# Side-chain replacements in a minibinder against a Janibacter universal stress protein

The target was a universal stress protein from Janibacter.

Target sequence: MAVEPIIVGIDGSADSVRALTWAAEYARLVDAPLVGLVAWQLEPVYGYMAMTNWETAESVEGEAREMLAETIRTTLGEDAQIEHRSVRGHPAQVLVEASHDAQLVVVGSRGHGGFTGMLLGSVSQHVVTHARCAVTVMPHEDQHKK

Starting minibinder sequence: SDDDEYPGITVVAKNPKLRKFLIDKGFVFSKKVKKEIKEFIATMPPEEREELEEDAEFVFRIAEAAKLLLQ

Predicted complex (target, then binder):
């Protein structure tokens, strides 16, 4: 019987790449399956953009899956043995739901919206608070030295 | 010297009581936090301790792996 997987949240940010790197090494160390997970959702559009923007769920998910695959390839190499998972929804909620069936969720400390001096972004803080499994948050490079 | 041994990693446990305890400690794992976890578990009813100890050992293993893999 295979052990429950380690799930790493990937949004293309530098912090998520560091999270993926660590998660892959840890998964190898403990001989656990690794899942790279991207959350995606349709963005609201307004005004003239609403009349000209024909994004579909299939198109948006396709872009997310391409980003996921490229992040895994560039971080871990062409032959990385990692499950690719794309899930529709807000990243924080998607990761919390995924934690129900995982032994560990790994996230970066910040996503694309972090600021200097911020310890945790809103997604990682929500996951830490609400997950149904253990959570590891990778440190931001400058959070400790200064 | 807590900061010298662990690389600023945040680790929280599966069990809600232990997770809340860890969150209240400010998210960053340290040698001091490890000691405080053990003390916290000792204050709990005996029937709860085994599950809490198992969760704590999982957290400790992750923290040790972080020391090894991030250095």
């Amino acid at each position: 019987m295979a052990v429950e997987p380690i799930i790493v949240g990937i949004d293309g940010s530098a912090d998520s790449v560091r999270a993926l790197t660590w998660a892959a090494e840890y998964a190898r160390l403990v001989d656990a399956p690794l899942v790279g997970l991207v959350a995606w959702q349709l963005e609201p559009v307004y005004g003239y953009m609403a009349m000209t923007n024909w994004e579909t769920a299939e198109s948006v998910e396709g872009e997310a899956r391409e980003m996921l695959a490229e992040t895994i390839r560039t971080t871990l190499g062409e032959d990385a043995q990692i499950e690719h998972r794309s899930v529709r929804g807000h990243p924080a909620q998607v990761l919390v739901e995924a934690s129900h069936d995982a032994q560990l969720v790994v996230v970066g400390s910040r996503g694309h919206g972090g600021f200097t001096g911020m310890l945790l972004g809103s997604v990682s803080q929500h996951v830490v608070t609400h997950a149904r499994c253990a959570v590891t948050v990778m440190p931001h490079e400058d959070q400790h030295k200064k | 010297s807590d900061d010298d041994e662990y690389p600023g990693i945040t680790v929280v446990a599966k069990n809600p009581k232990l997770r809340k305890f860890l969150i209240d400690k400010g998210f960053v794992f340290s040698k001091k936090v490890k000691k405080e976890i053990k003390e916290f578990i000792a204050t709990m009813p005996p029937e709860e301790r085994e599950e809490l100890e198992e969760d704590a050992e999982f957290v400790f293993r992750i923290a040790e792996a972080a020391k090894l893999l991030l250095q």

All structures, and every verdict on whether binding rose, fell or held steady, came from computation rather than measurement.

## Isoleucine in place of Val11

The binder's Val11, in its first strand, only grazed the target's Val135 and Thr136. Isoleucine here was predicted to stabilize the complex, and this candidate became the baseline. Ile11 touched the same pair just as lightly, while the binder's Ile9 gained target Met138 and its Phe27 lost target Leu119. The larger side chain may have adjusted how the strand sat.

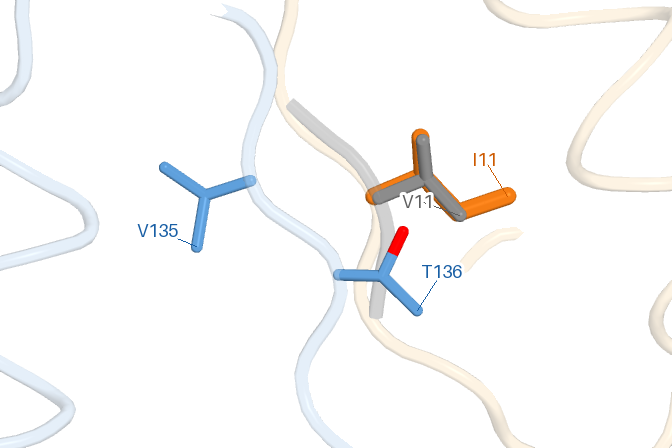
Isoleucine in place of Val11 beside target Val135 and Thr136, with the old side chain gray, the new one orange and target residues blue. In every panel, a dashed line is a polar contact in that particular model; the text follows the consensus of the predictions, so the two can differ.

## Serine in place of Ala66

Ala66, in the binder's third helix, brushed the target's Trp22. Serine left predicted affinity about level and was not kept. It formed a hydrogen bond with Trp22, which perhaps only repaid the cost of taking its hydroxyl out of water.

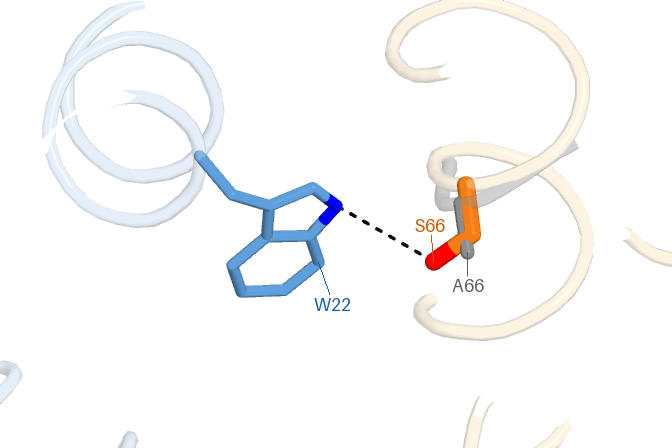
Serine in place of Ala66, with target Trp22.

## Isoleucine in place of Phe58

Phe58, in the same binder helix, rested against target Gln103 and Ala134. Isoleucine was expected neither to help nor to hurt, so the baseline stood. Ile58 kept only a faint contact with Ala134, while the binder's Leu69 reached target Leu29. An aromatic ring seemed dispensable here.

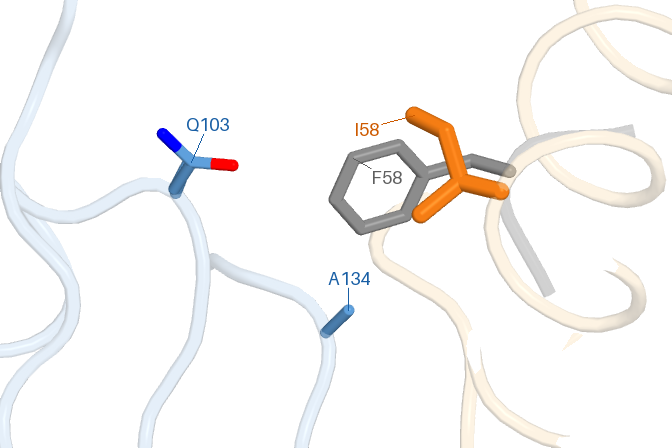
Isoleucine in place of Phe58, with target Gln103 and Ala134.

## Methionine in place of Leu22 and isoleucine in place of Leu69

The binder's Leu22, in its first helix, had no lasting target contact, whereas its Leu69, in the third, lay against target Trp22, Glu25 and Tyr26. Predicted affinity was higher with both replacements, and they entered the baseline. Met22 likewise made no lasting contact, and Ile69 added target Leu29 to the existing partners. Broader hydrophobic packing may have contributed, but neither replacement was tested alone.

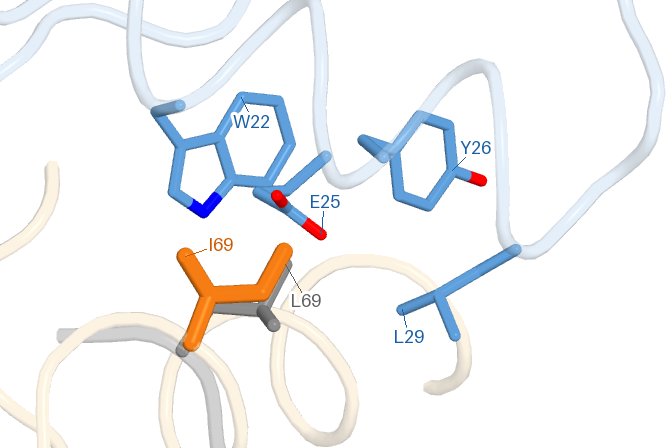
Isoleucine in place of Leu69, with target Trp22, Glu25, Tyr26 and Leu29.

## Tyrosine in place of Ile11 and phenylalanine in place of Val12

The binder's Ile11 skimmed target Val135 and Thr136. Its neighbor Val12 nestled against target Val128 and Val135 and shared a backbone hydrogen bond with the latter. The pair of replacements was predicted to destabilize the complex greatly and was dropped.

Tyr11 leaned on Thr136, and Phe12 kept the hydrogen bond and Val128 but traded its packing against Val135 for Val137. The binder's Thr10 lost its packing against Val137, and its Ile9 gained target Trp22. Two large rings may have crowded the paired strands.

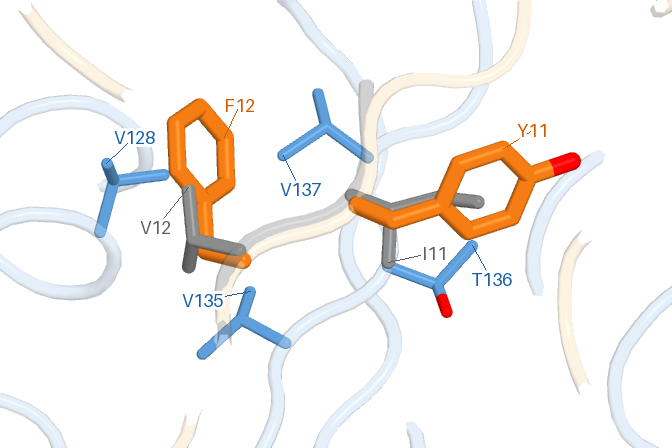
Tyrosine in place of Ile11 and phenylalanine in place of Val12, with target Val128, Val135, Thr136 and Val137.

## Tyrosine in place of Ala13 and methionine in place of Ile62

Ala13, in a binder loop, lightly touched target Cys133 and Ala134, and Ile62, in the third helix, sat against target Trp22, Tyr26 and Leu104. This candidate was expected to hurt binding severely and was discarded. Its position on the target could not be modelled reliably, so neither its contacts nor the blame could be assigned.

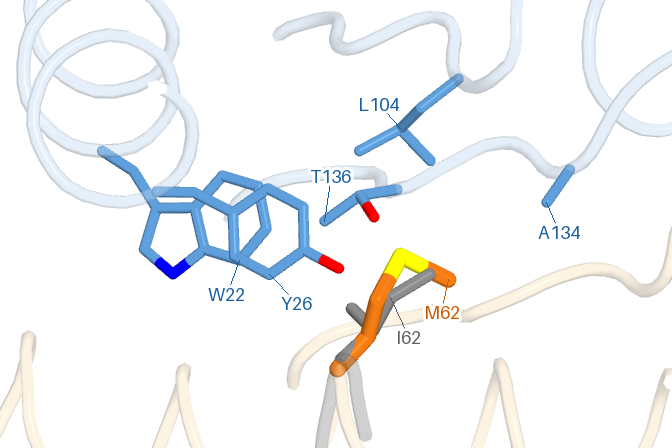
Methionine in place of Ile62, with target Trp22, Tyr26 and Leu104 among the nearby residues.

## Histidine in place of Arg19

From the binder's first helix, Arg19 hydrogen-bonded to the backbone of target Val128, Ala131 and Cys133 and also lay against Ala131. With histidine, predicted affinity was far lower, so arginine stayed. His19 kept only the bond to Val128 and rested on target Thr129, while the binder's Phe27 and Phe58 lost target Leu120 and Gln103, respectively. Histidine probably lacked the reach and the multiple donors that let arginine engage several backbone carbonyls at once.

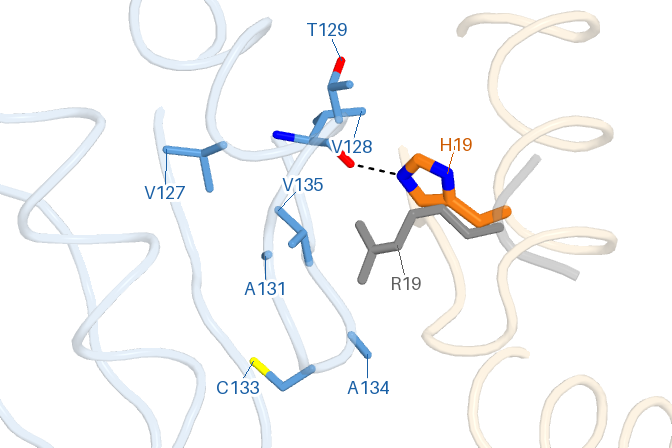
Histidine in place of Arg19, with target Val128, Thr129, Ala131 and Cys133 among the nearby residues.

## Glutamate in place of Asp4

Asp4, in a loop near the binder's amino terminus, had no regular partner on the target. Glutamate was predicted to preserve binding and was not adopted. It found no partner either, as might be expected of a like-charged swap away from the interface.

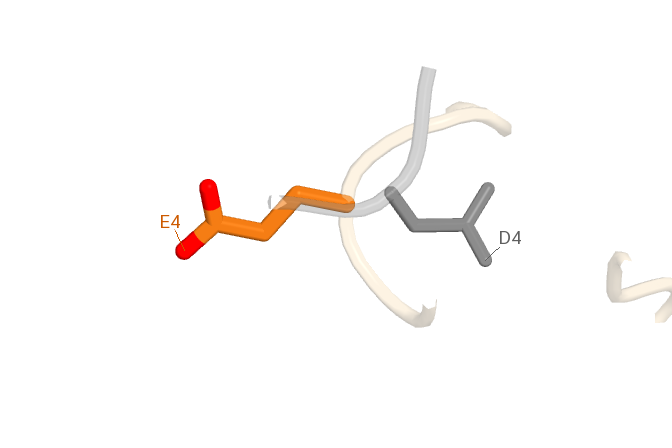
Glutamate in place of Asp4, with no target residue close enough to draw.

## Valine in place of Ile11

This candidate restored the binder's original residue where Ile11 lightly met target Val135 and Thr136. The reversal was predicted to destabilize the complex sharply, and isoleucine remained. Val11 made the same light contacts, and the binder's Phe58 lost target Gln103. Such small differences did not explain so large an effect.

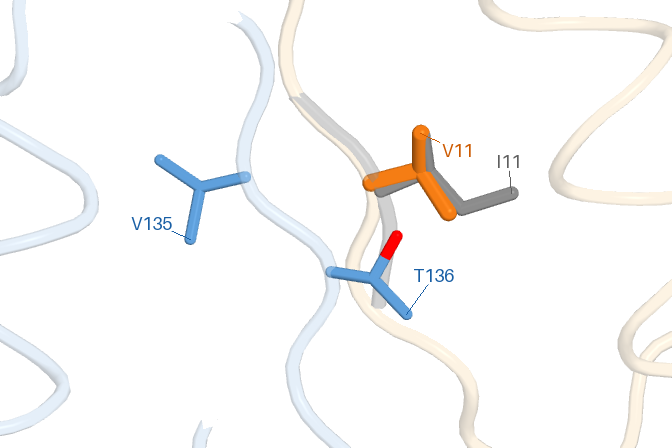
Valine in place of Ile11, with target Val135 and Thr136.

## Valine in place of Ile9

Ile9, in the loop before the binder's first strand, contacted target Thr136 and Met138. Predicted affinity hardly moved with valine, and the baseline was unchanged. Val9 settled against target Pro139 instead, and the binder's Ile62 lost target Tyr26. The loop apparently had more than one acceptable resting place.

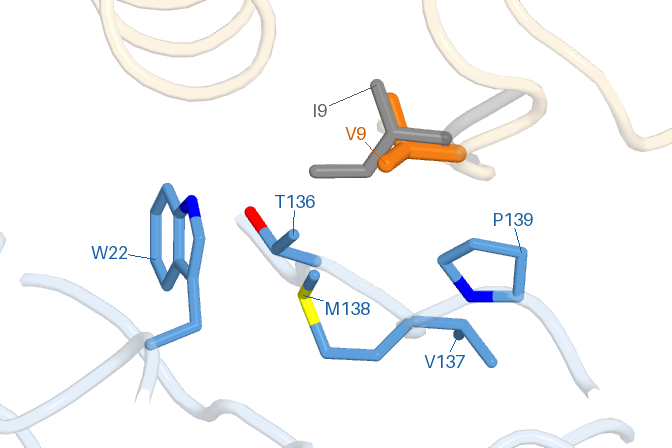
Valine in place of Ile9, with target Thr136, Met138 and Pro139 among the nearby residues.

## Alanine in place of Phe27

The binder's Phe27 extended from a loop onto target Leu120 and Val128. Alanine was expected to help, and this candidate became the baseline. Ala27 had no persistent target contact, but the binder's Ile11 now sat firmly against target Thr136. Removing the ring may have let the strand seat better, outweighing the lost contacts.

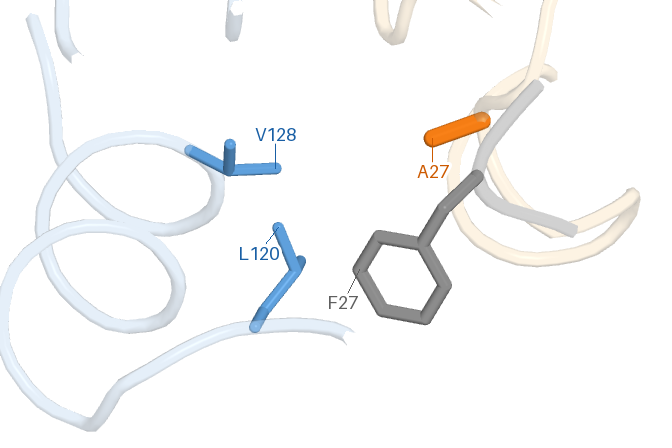
Alanine in place of Phe27, with target Leu120 and Val128.

## Lysine in place of Ile62

The binder's Ile62 occupied a hydrophobic patch formed by target Trp22, Tyr26 and Leu104. Lysine was predicted to be strongly destabilizing and was rejected. No trustworthy arrangement of the complex emerged, so its contacts were unknown. Burying a charge in this patch would plausibly be costly, and isoleucine's branched shape may also have mattered.

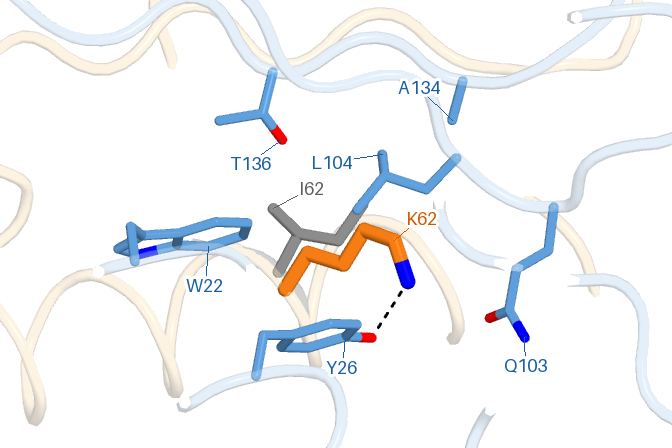
Lysine in place of Ile62, with target Trp22, Tyr26 and Leu104 among the nearby residues.

## Glycine in place of Pro7 and arginine in place of Ala13

Both binder residues lay in loops, Pro7 grazing target Pro139 and Ala13 grazing target Cys133 and Ala134. Together the replacements gave much lower predicted affinity, and neither was kept.

Gly7 still brushed Pro139, and Arg13 pressed against Ala134. The binder's Lys14 gained target Arg132, but its Ile11 and Arg19 lost their packing against target Thr136 and Ala131, respectively. Bulk at position 13, flexibility at position 7, or both could have been responsible.

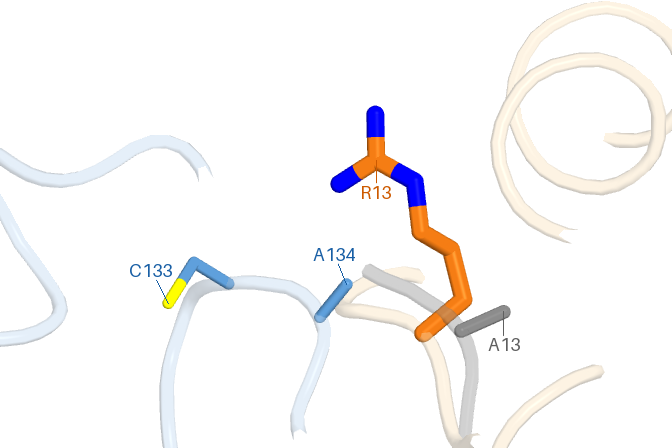
Arginine in place of Ala13, with target Cys133 and Ala134.

## Threonine in place of Ile11

In the current baseline, the binder's Ile11 lay against target Thr136. Threonine was expected to hurt and was set aside. It hydrogen-bonded to Thr136, while the binder's Thr10 lost its packing against target Val137. Like valine, threonine is smaller than isoleucine, suggesting that a polar bond could not make up for the missing hydrophobic bulk.

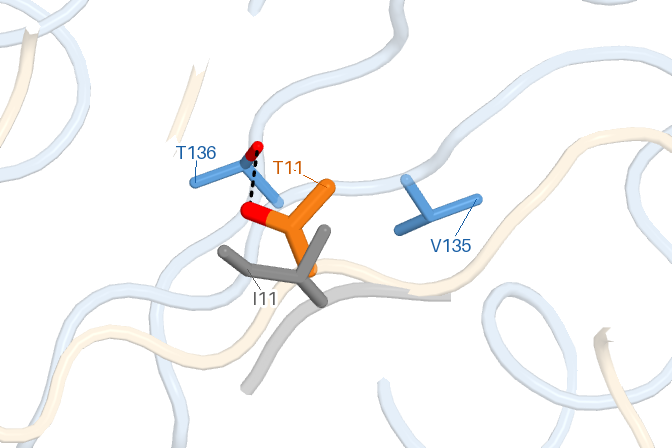
Threonine in place of Ile11, with target Val135 and Thr136.

## Aspartate in place of Phe58

The binder's Phe58 still contacted target Gln103 and Ala134. Aspartate lowered predicted affinity, so phenylalanine stayed. Asp58 held no lasting contact, and the binder's Ile11 lost its packing against target Thr136. Since isoleucine had been tolerated, the position probably needed nonpolar character more than a ring.

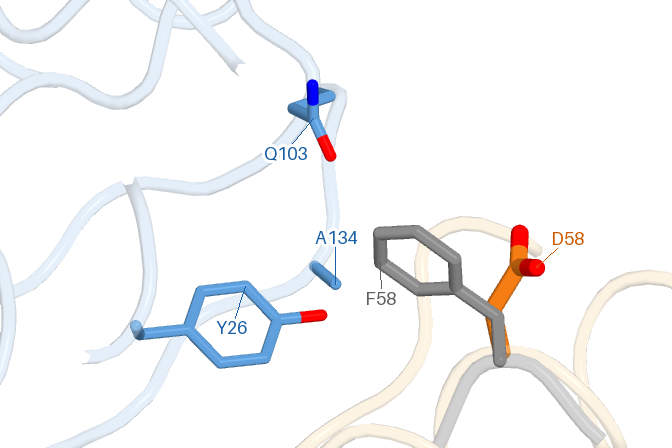
Aspartate in place of Phe58, with target Tyr26, Gln103 and Ala134.

## Asparagine in place of Leu70

Leu70, at the end of the binder's third helix, leaned on target Trp22. Asparagine was predicted to leave the complex about as stable and was not carried forward. Asn70 only skimmed Trp22, suggesting that this contact contributed little.

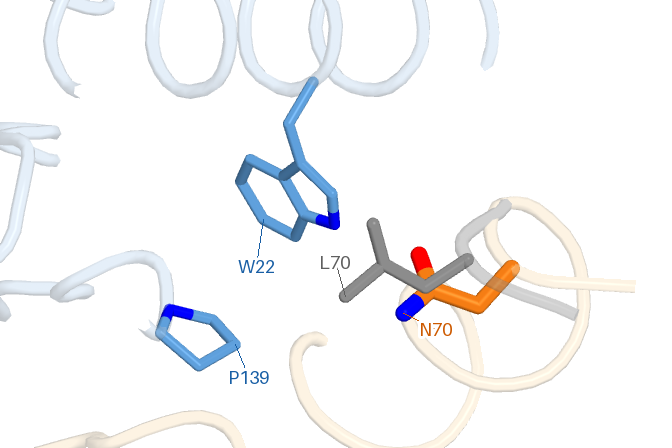
Asparagine in place of Leu70, with target Trp22 and Pro139.

## Valine in place of Ile11 and glutamate in place of Val12

The binder's Ile11 contacted target Thr136, while its Val12 contacted target Val128 and Val135 and bonded to the latter's backbone. This combination was expected to hurt badly and was dropped.

Val11 merely grazed Val135. Glu12 kept the backbone bond and Val128 but lost its packing against Val135, and the binder's Arg19 and Phe58 lost theirs against target Ala131 and Gln103. A charge among valines was probably unfavorable, but Val11 alone had been very costly in an earlier baseline, so glutamate's share was unclear.

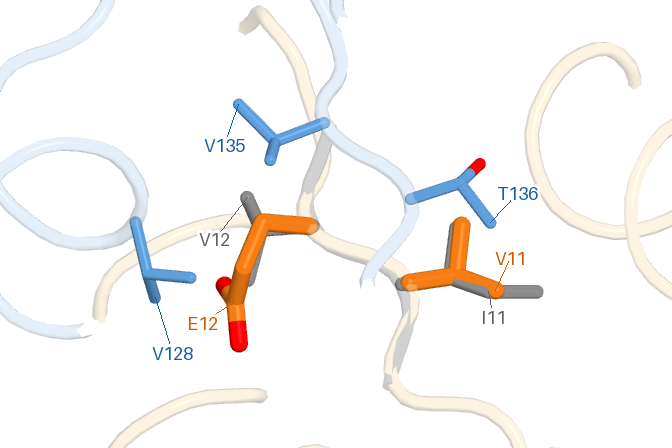
Valine in place of Ile11 and glutamate in place of Val12, with target Val128, Val135 and Thr136.

## Phenylalanine in place of Val12

Here the binder's Val12, lying against target Val128 and Val135, was changed alone. Phenylalanine was predicted to destabilize the complex, and the baseline held. The ring again contacted Val128 and Val137, with the backbone bond to Val135 intact. However, the binder's Thr10, Ile11 and Ala66 lost their packing against target Val137, Thr136 and Trp22, respectively, suggesting that the extra bulk displaced other parts of the binder.

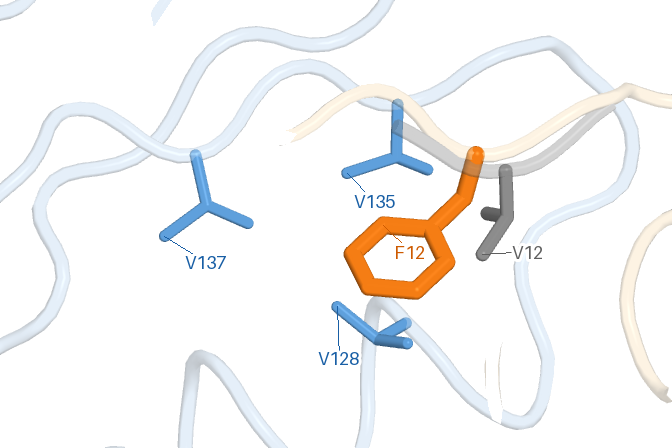
Phenylalanine in place of Val12, with target Val128, Val135 and Val137.

## Methionine in place of Ala66

The binder's Ala66 by now sat snugly against target Trp22. Predicted affinity was lower with methionine, which was not kept. Met66 reached both Trp22 and target Thr136, but the binder's Ile9 lost Thr136 and its Ile23 lost target Val128. A space that had accepted serine was probably too tight for a long side chain.

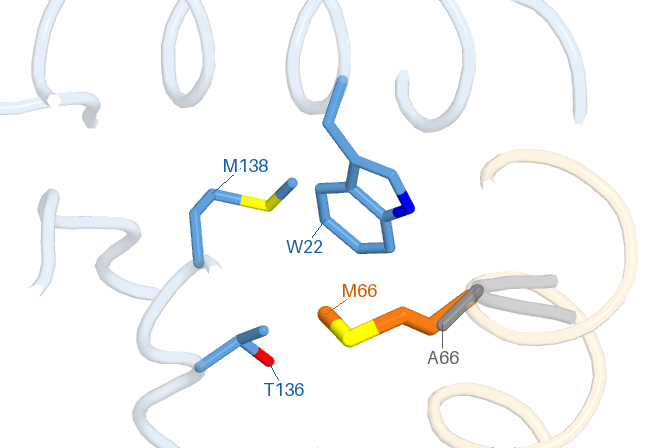
Methionine in place of Ala66, with target Trp22, Thr136 and Met138.

## The final design

The best design carried isoleucine in place of Val11, methionine in place of Leu22, alanine in place of Phe27 and isoleucine in place of Leu69. Its predicted affinity was far higher than that of the starting design, and its interface was modelled with confidence.

Final sequence: SDDDEYPGITIVAKNPKLRKFMIDKGAVFSKKVKKEIKEFIATMPPEEREELEEDAEFVFRIAEAAKLILQ

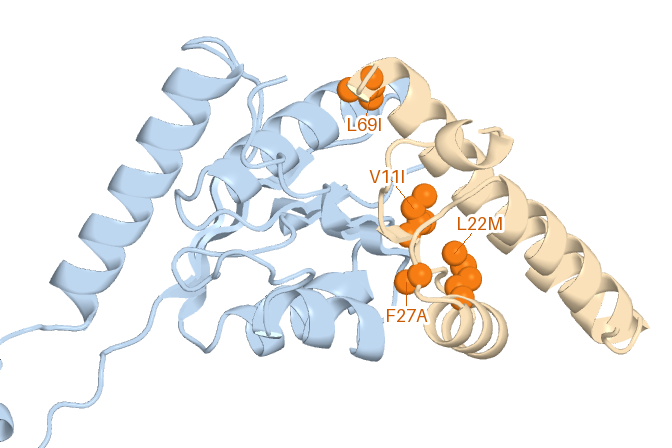
The whole final complex, with the target pale blue, the binder pale orange and the side chains that differ from the start as orange spheres.

## What this target wants from a binder

The predictions favored a binder strand paired with the target's, through backbone hydrogen bonds from binder Thr10 and Val12 to target Val137 and Val135. They preferred isoleucine at binder position 11, beside target Thr136, and compact valine at 12. At position 19 they favored arginine, which reached the backbone of target Val128, Ala131 and Cys133.

Along the binder's third helix, they favored a nonpolar residue at 58, isoleucine at 62 against target Trp22, Tyr26 and Leu104, and a small residue at 66. Ile69 also covered the target's helix, though its predicted benefit was inseparable from that of binder Met22. Binder positions 4, 9 and 70 tolerated the replacements tried.

The predictions argued against charge at binder positions 58 and 62, bulk at 12, 27 and 66, and smaller residues at 11 and 19. Large residues at 13 and glutamate at 12 were suspect, but were tested only alongside other replacements. An added contact or hydrogen bond was not enough by itself to raise predicted affinity, particularly when packing was lost elsewhere.